# A helical minibinder against thiol peroxidase

A phenylalanine on a helix of thiol peroxidase was the most distinctive residue of the site examined here, with leucines, prolines and charged side chains around it. The binder was a helical miniprotein of 73 residues, altered one replacement at a time. All structures and outcomes below were computed predictions, and none was tested by experiment.

Target sequence: MASITLKGNPVNTSGTLPEAGTAAKDFKFVRNDLSEVSLHTFAGKKKVLNIFPSVDTGTCAASVRRFNQEASKLDNTVVLNISADLPFAQARFCGAEGIKNCETVSTFRSSFGKDWGVQIVDSPLAGLLSRAVVTLSADNKILYVEQVSEIVNEPNYEAALASLK

Starting binder sequence: GARRRRLRRLWMEMAEIGLPRIKYLRGIESDEDAYEFLKGDMRYQAGKTGDEEMAEVVEEALEEFREEVRRRQ

Predicted starting complex, target first:
């Protein structure tokens, strides 16, 4: 169980993120069109797992925009914007923000949050995901792991992207 | 058929999860107002598919979910 904060107030997660250097466990996610994808859907591509509580909170747009823009400059790299939001909330967000080619995936029917230790278990945000970043090699080896300790703060973009170079 | 029933159940599941989330995250107190917000989201997504059956299923799910929300009150 990781102890993090929301605007300085203690919040607990379901566990801790897996360690860099280990193989990522696969999970199923739901796309905006209600179809299903997994990490194996993106086999052969490097991946940024951009994990956050909800598209309806005030800070996710910056991370989605920044990773989408920066990852497009890297060869063979995709960004998965992962939240426990319902697919239709993610679709509204991408449309409202004008973010094209935005891969948002929903964990609303998935064990991802529990198994990766990022599900918030207390506070009004219980059931949603914490803010975290994980990067993966093309064969799903974990290269970089960051649990953001204060949910409203942005992740370390430079460190995450450097792991994929 | 079977596809239609699976889709209707999926949309009902999403509506049931979504209602309390919209209330909390958007600061909407009224179930009726939250339902209207959720309805807009569900219709928007269904419209993007261009799938006539999906649009019909969403409207059926919205009607059923509305009745369920009112019954709980």
């Amino acid at each position: 169980m990781a102890s993090i904060t929301l605007k300085g107030n203690p919040v607990n997660t379901s566990g801790t993120l897996p360690e860099a250097g280990t193989a990522a466990k696969d999970f199923k996610f739901v796309r905006n069109d209600l179809s299903e994808v997994s990490l194996h859907t993106f086999a052969g591509k490097k991946k940024v797992l951009n994990i956050f509580p909800s598209v309806d909170t005030g800070t996710c747009a910056a991370s989605v925009r920044r990773f989408n823009q920066e990852a497009s400059k890297l060869d063979n790299t995709v960004v998965l914007n992962i939240s426990a939001d319902l697919p239709f909330a993610q679709a509204r967000f991408c449309g409202a923000e004008g973010i094209k080619n935005c891969e948002t995936v929903s964990t609303f029917r998935s064990s991802f949050g529990k198994d990766w230790g990022v599900q918030i278990v207390d506070s009004p945000l219980a059931g949603l995901l914490s803010r975290a970043v994980v990067t993966l090699s093309a064969d799903n080896k974990i290269l970089y792991v960051e649990q953001v300790s204060e949910i409203v703060n942005e992740p370390n973009y430079e460190a995450a992207l450097a792991s994929l170079k | 058929g079977a596809r239609r029933r699976r889709l209707r159940r999926l949309w009902m599941e999403m509506a049931e999860i979504g209602l309390p989330r919209i209330k909390y995250l958007r600061g909407i107190e009224s179930d009726e107002d939250a339902y209207e917000f959720l309805k807009g989201d569900m219709r928007y997504q269904a419209g993007k598919t261009g799938d006539e059956e999906m649009a019909e299923v969403v409207e059926e799910a919205l009607e059923e979910f509305r009745e369920e929300v009112r019954r709980r009150q």

## Binder positions 21 and 49 and the target's loops

The first design made the replacement Arg21Ala in the binder's first helix. The starting binder had no reliably modelled position on the target, so the arginine had no contacts to assign. Swapped into that sequence, alanine impaired predicted binding. This variant could not be placed with confidence either, which left the decline without a structural explanation.

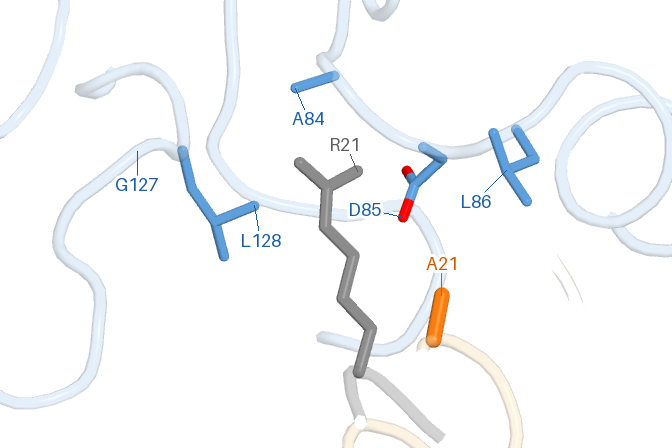
Arg21Ala, with the old side chain in gray, the new one in orange, and target residues Ala84, Asp85, Leu86, Gly127 and Leu128 in blue. Here and below, any dashes link polar atoms that lie close in one sampled model; only those that persist from model to model count as bonds in the text.

Thr49Ile, also made on the starting binder, changed a second-helix threonine whose contacts were equally uncertain. When it was introduced, the predicted verdict for binding was a large improvement. The binder now had a defined pose, with Ile49 resting against target Asp33 and Leu34. Isoleucine keeps threonine's branched shape but trades the hydroxyl for an ethyl group, which probably made it a better partner for the nonpolar Leu34. This design became the running best.

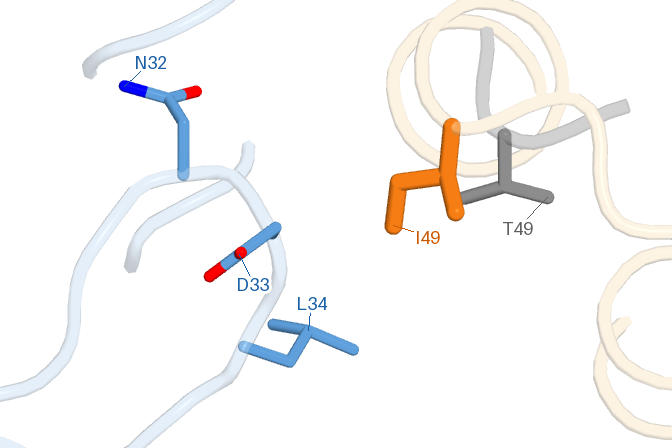
Thr49Ile beside target Asn32, Asp33 and Leu34.

Arg21Phe returned to the first helix, where the arginine now made a hydrogen bond to the backbone of target Ala84 and lay against Leu128. For this replacement, predicted binding was far lower, and the binder lost its defined pose. A phenyl ring can cover a leucine but offers no polar group to a backbone, so the missing hydrogen bond was a plausible cause.

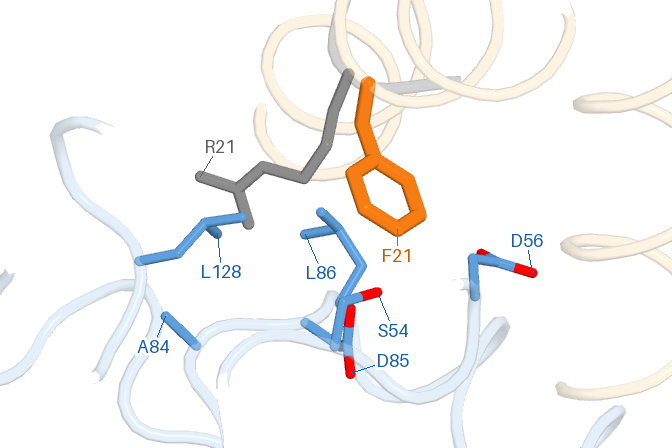
Arg21Phe laid onto the earlier design's pose, with target Ser54, Asp56, Ala84, Asp85, Leu86 and Leu128.

Arg21Leu put an aliphatic side chain in place of the same arginine, beside target Ala84 and Leu128. Swapped into the running best, it severely impaired modelled binding. No dependable placement emerged. Since leucine is smaller than phenylalanine, ring bulk alone seemed an unlikely explanation for the trouble at this position.

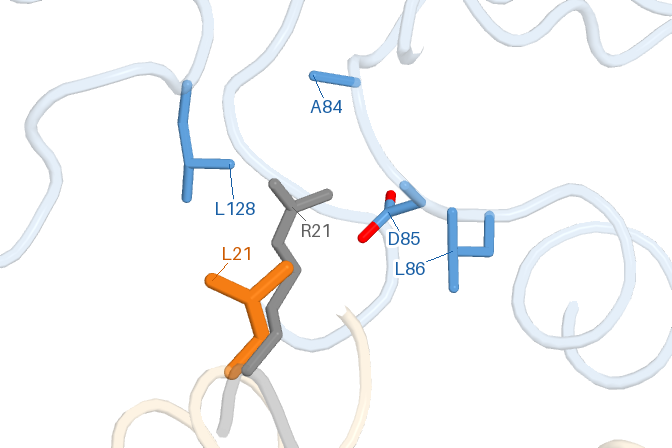
Arg21Leu near target Ala84, Asp85, Leu86 and Leu128.

Arg21Tyr offered a ring with a hydroxyl to the arginine's partners, target Ala84 and Leu128. With tyrosine introduced, the computed verdict was again a large impairment, and the pose was uncertain. A hydrogen-bond donor on a rigid ring was apparently insufficient. The likeliest reading was that arginine combined a long, flexible stem with a polar tip able to reach the backbone, as alanine, phenylalanine, leucine and tyrosine could not. Arg21 stayed.

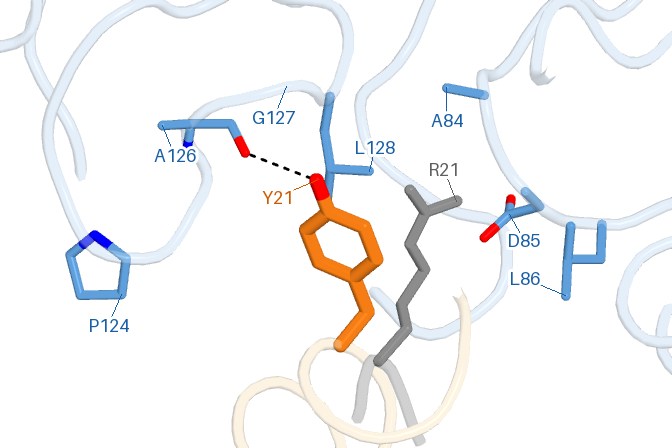
Arg21Tyr among target Ala84, Asp85, Leu86, Pro124, Ala126, Gly127 and Leu128.

## Around target Phe88 and Arg92

Asp41Ser changed a residue in the binder's second helix that touched target Phe88 and Arg92 and formed a salt bridge with the latter. For this design, predicted binding was far lower. Serine still touched both residues and made a hydrogen bond to Arg92, but binder Trp11 lost contact with Phe88, and binder Arg21 with Leu128. A neutral hydroxyl was probably a poor substitute for a carboxylate facing a positive charge.

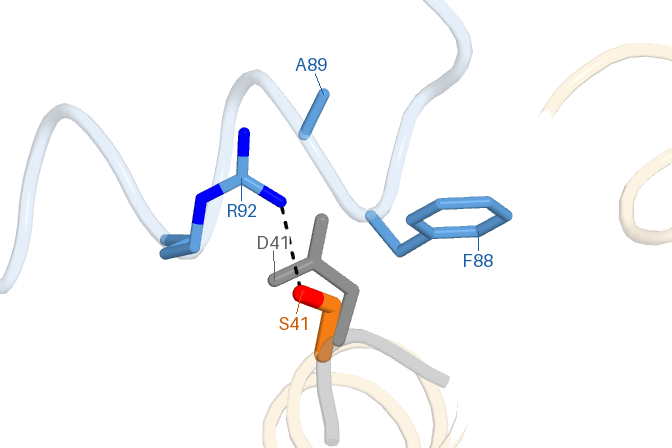
Asp41Ser with target Phe88, Ala89 and Arg92.

Met14Leu altered a first-helix residue that spanned a hydrophobic patch formed by target Leu34, Leu86, Pro87, Phe88 and Phe108. Placed in the running best, leucine sharply weakened predicted binding, and the complex could no longer be modelled with confidence. Both side chains are nonpolar, so shape was the likely issue. Methionine is unbranched and can bend among neighbors, whereas leucine is shorter and forks at its end.

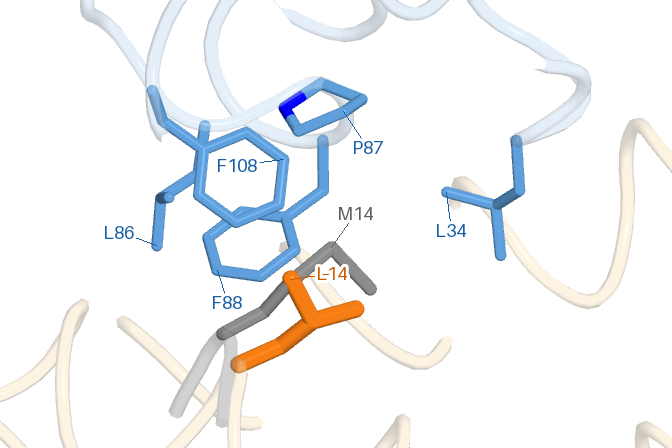
Met14Leu amid target Leu34, Leu86, Pro87, Phe88 and Phe108.

Met42Tyr replaced a second-helix methionine that leaned on target Phe88. Once it was introduced, the verdict for modelled binding was a large impairment. Aromatic rings often pair favorably, but no trustworthy pose was found here. The rigid ring may not have fitted the space that the methionine had occupied.

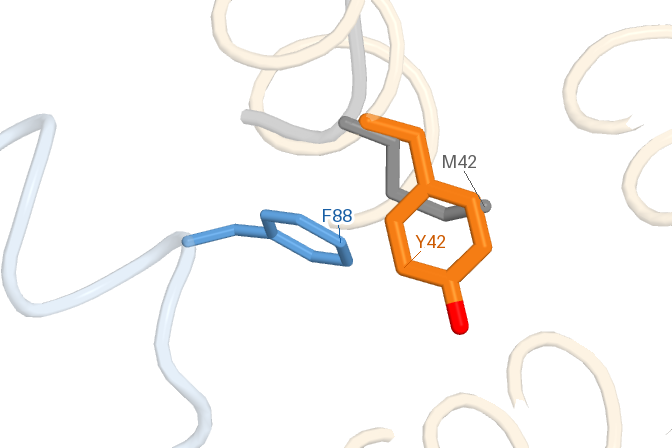
Met42Tyr next to target Phe88.

Met42Trp put a still larger ring at the same contact with target Phe88. For tryptophan, expected binding was also far lower, with the binder's placement unresolved. Both results suggested limited room at position 42, although it was unclear whether the crowding lay at the interface or within the binder. The running best still carried only Thr49Ile.

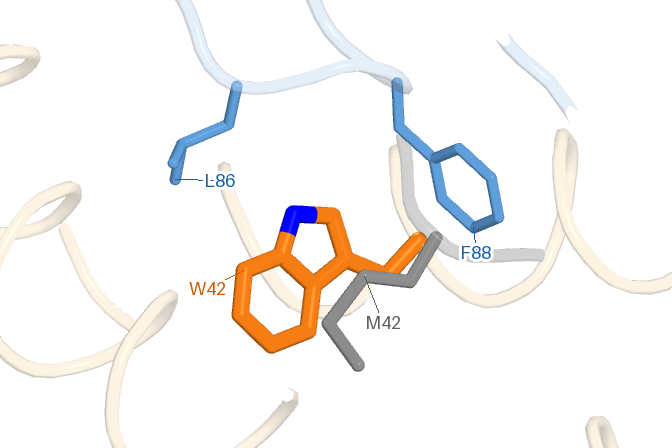
Met42Trp with target Leu86 and Phe88.

## The second helix, from target Leu34 to Arg92

Gln45Leu replaced a binder glutamine that made hydrogen bonds to the backbone of target Asn32 and Phe88 while lying against Leu34, Pro87 and Phe88. Swapped into the running best, the change boosted predicted binding. Leucine gave up the hydrogen bonds and kept the nonpolar contacts. An amide must shed water to enter such a hydrophobic setting, and its hydrogen bonds may not have repaid that cost. Gln45Leu/Thr49Ile became the running best.

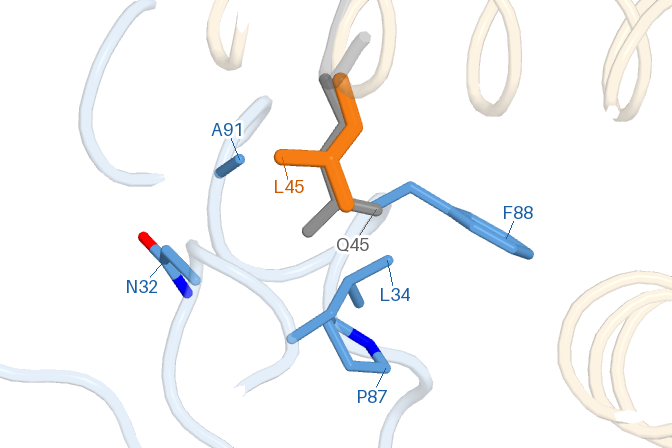
Gln45Leu among target Asn32, Leu34, Pro87, Phe88 and Ala91.

Leu45Trp enlarged the new leucine where it met target Leu34, Pro87 and Phe88. When tryptophan was introduced, the predicted verdict was a large impairment. It made a hydrogen bond to the backbone of target Asn32 and touched Asp33, Leu34 and Phe88, but no longer Pro87. Elsewhere, binder Leu10 gained contact with target Phe108, while binder Ile17, Tyr44 and Ile49 parted from target Phe108, Ala91 and Leu34, respectively. The bulky ring probably shifted both helices on the target. As with glutamine, a bond to Asn32 did not appear to make up for a poorer fit.

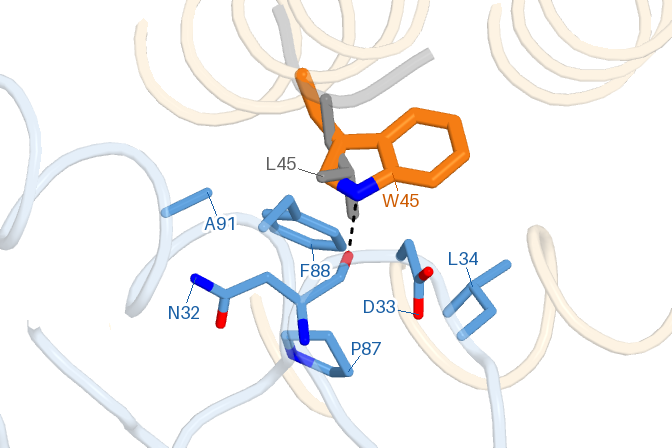
Leu45Trp with target Asn32, Asp33, Leu34, Pro87, Phe88 and Ala91.

Asp41Ser was then repeated with Leu45 in place, where the aspartate still touched target Phe88 and paired with Arg92. For this design, computed binding was lower, though the drop was less severe than before. Serine kept the Phe88 contact but met Arg92 only through a hydrogen bond, and binder Trp11 again left Phe88. The decline in both backgrounds pointed to the value of the salt bridge.

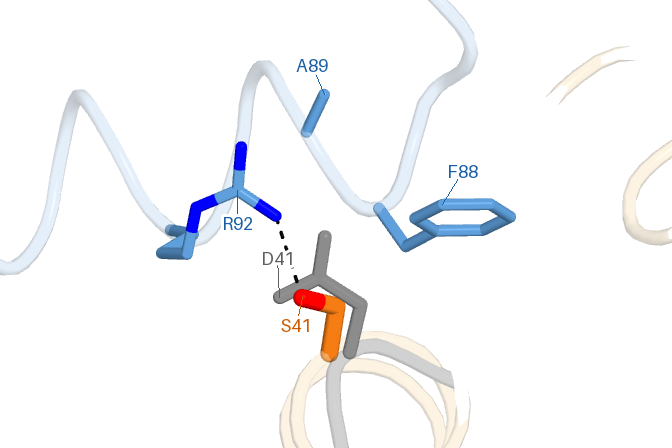
Asp41Ser beside target Phe88, Ala89 and Arg92.

Ile49Leu moved the branch point of the binder side chain that rested on target Asp33 and Leu34. Swapped into the running best, it did not appreciably alter predicted binding. Leucine reached the same residues, suggesting that nonpolar bulk mattered more here than exact shape. Ile49 was retained.

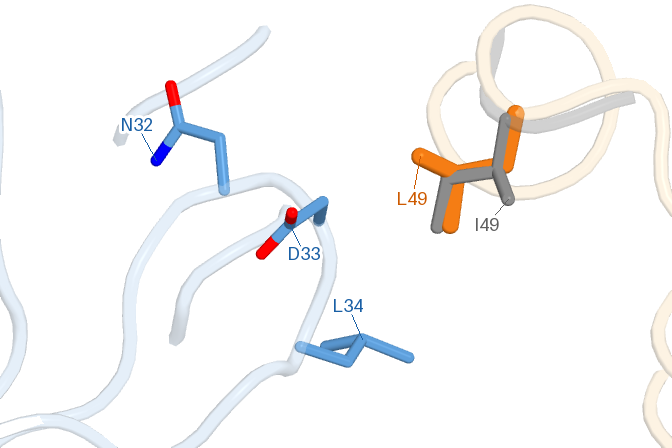
Ile49Leu beside target Asn32, Asp33 and Leu34.

## Along the binder's first helix

Tyr24Phe removed the hydroxyl from a binder ring lying against target Pro124 and Leu125. With phenylalanine introduced, the verdict for modelled binding was essentially no change. The same contacts persisted, so the ring probably supplied the interaction and the hydroxyl added little. The running best kept Tyr24.

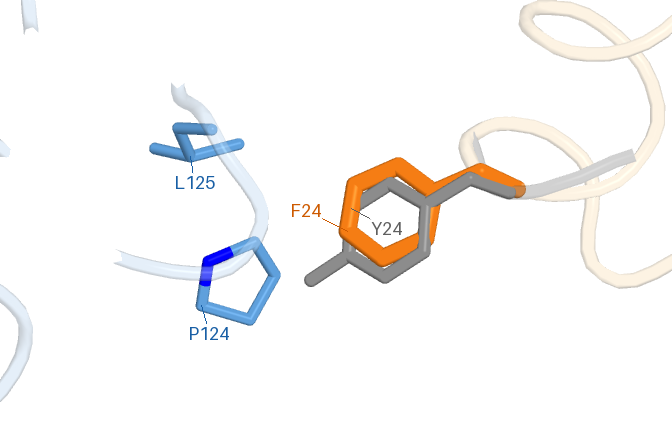
Tyr24Phe with target Pro124 and Leu125.

Met14Leu was revisited in the Gln45Leu/Thr49Ile background, where the methionine still reached target Leu34, Leu86, Pro87, Phe88 and Phe108. For this replacement, predicted binding was far lower. This time the pose could be read: leucine touched only Leu86 and Phe108, and binder Trp11 lost its contact with Phe88. That supported the inference that leucine lacked the reach to cover the whole patch.

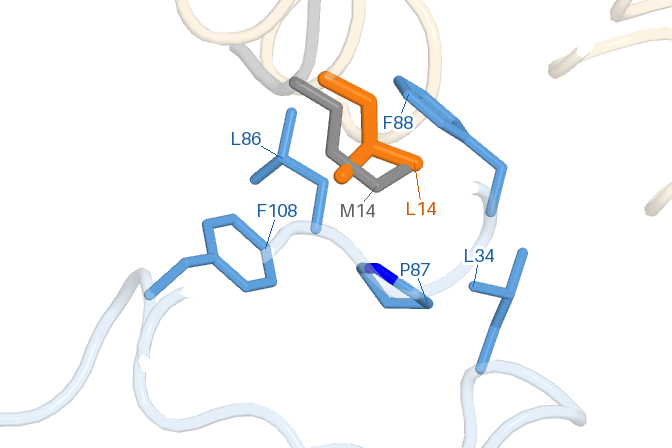
Met14Leu with target Leu34, Leu86, Pro87, Phe88 and Phe108.

Leu19Phe changed a first-helix residue that had no consistent contact with the target. Swapped into the running best, it left expected binding about the same and was not kept. Phenylalanine found no lasting partner either, which probably explained the tolerance. Binder Trp11 lost contact with target Phe88 here too, so that loss alone was unlikely to account for the earlier declines.

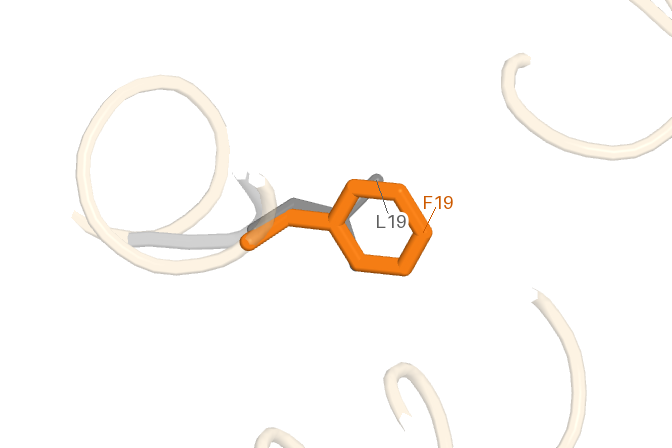
Leu19Phe, with no target residue near enough to be drawn.

## The interface as a whole

The best design overall was Gln45Leu/Thr49Ile, which had a confidently modelled interface and was predicted to bind far better than the starting binder.

Final binder sequence: GARRRRLRRLWMEMAEIGLPRIKYLRGIESDEDAYEFLKGDMRYLAGKIGDEEMAEVVEEALEEFREEVRRRQ

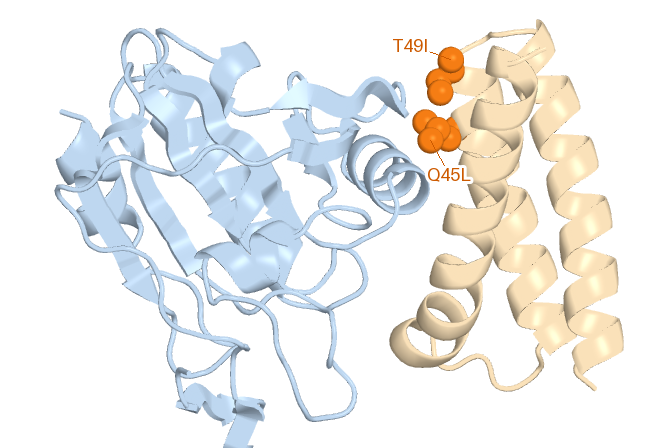
The whole final complex, with the target in pale blue, the binder in pale orange, and the side chains of Gln45Leu/Thr49Ile as orange spheres.

The predictions favored a binder that covered target Leu34, Pro87 and Phe88 with nonpolar side chains of moderate size. On the binder, that meant methionine at positions 14 and 42, leucine at 45, and either isoleucine or leucine at 49. They also favored polar anchors beside this patch: arginine at 21 to reach the backbone of target Ala84, and aspartate at 41 to pair with target Arg92. At binder position 24, tyrosine and phenylalanine served about equally against target Pro124 and Leu125.

Other modelled contacts were never varied, so their worth remained unknown. They included salt bridges from binder Glu13 to target Arg109 and from binder Arg26 to target Asp56, with Arg26 also lying near the like charge of target Arg92.

The predictions argued against aromatic bulk at binder position 42, tryptophan at 45, and the polar glutamine and threonine at 45 and 49. They also disfavored giving up Arg21 or Asp41 for the uncharged residues tried, and treating leucine as a safe substitute for Met14.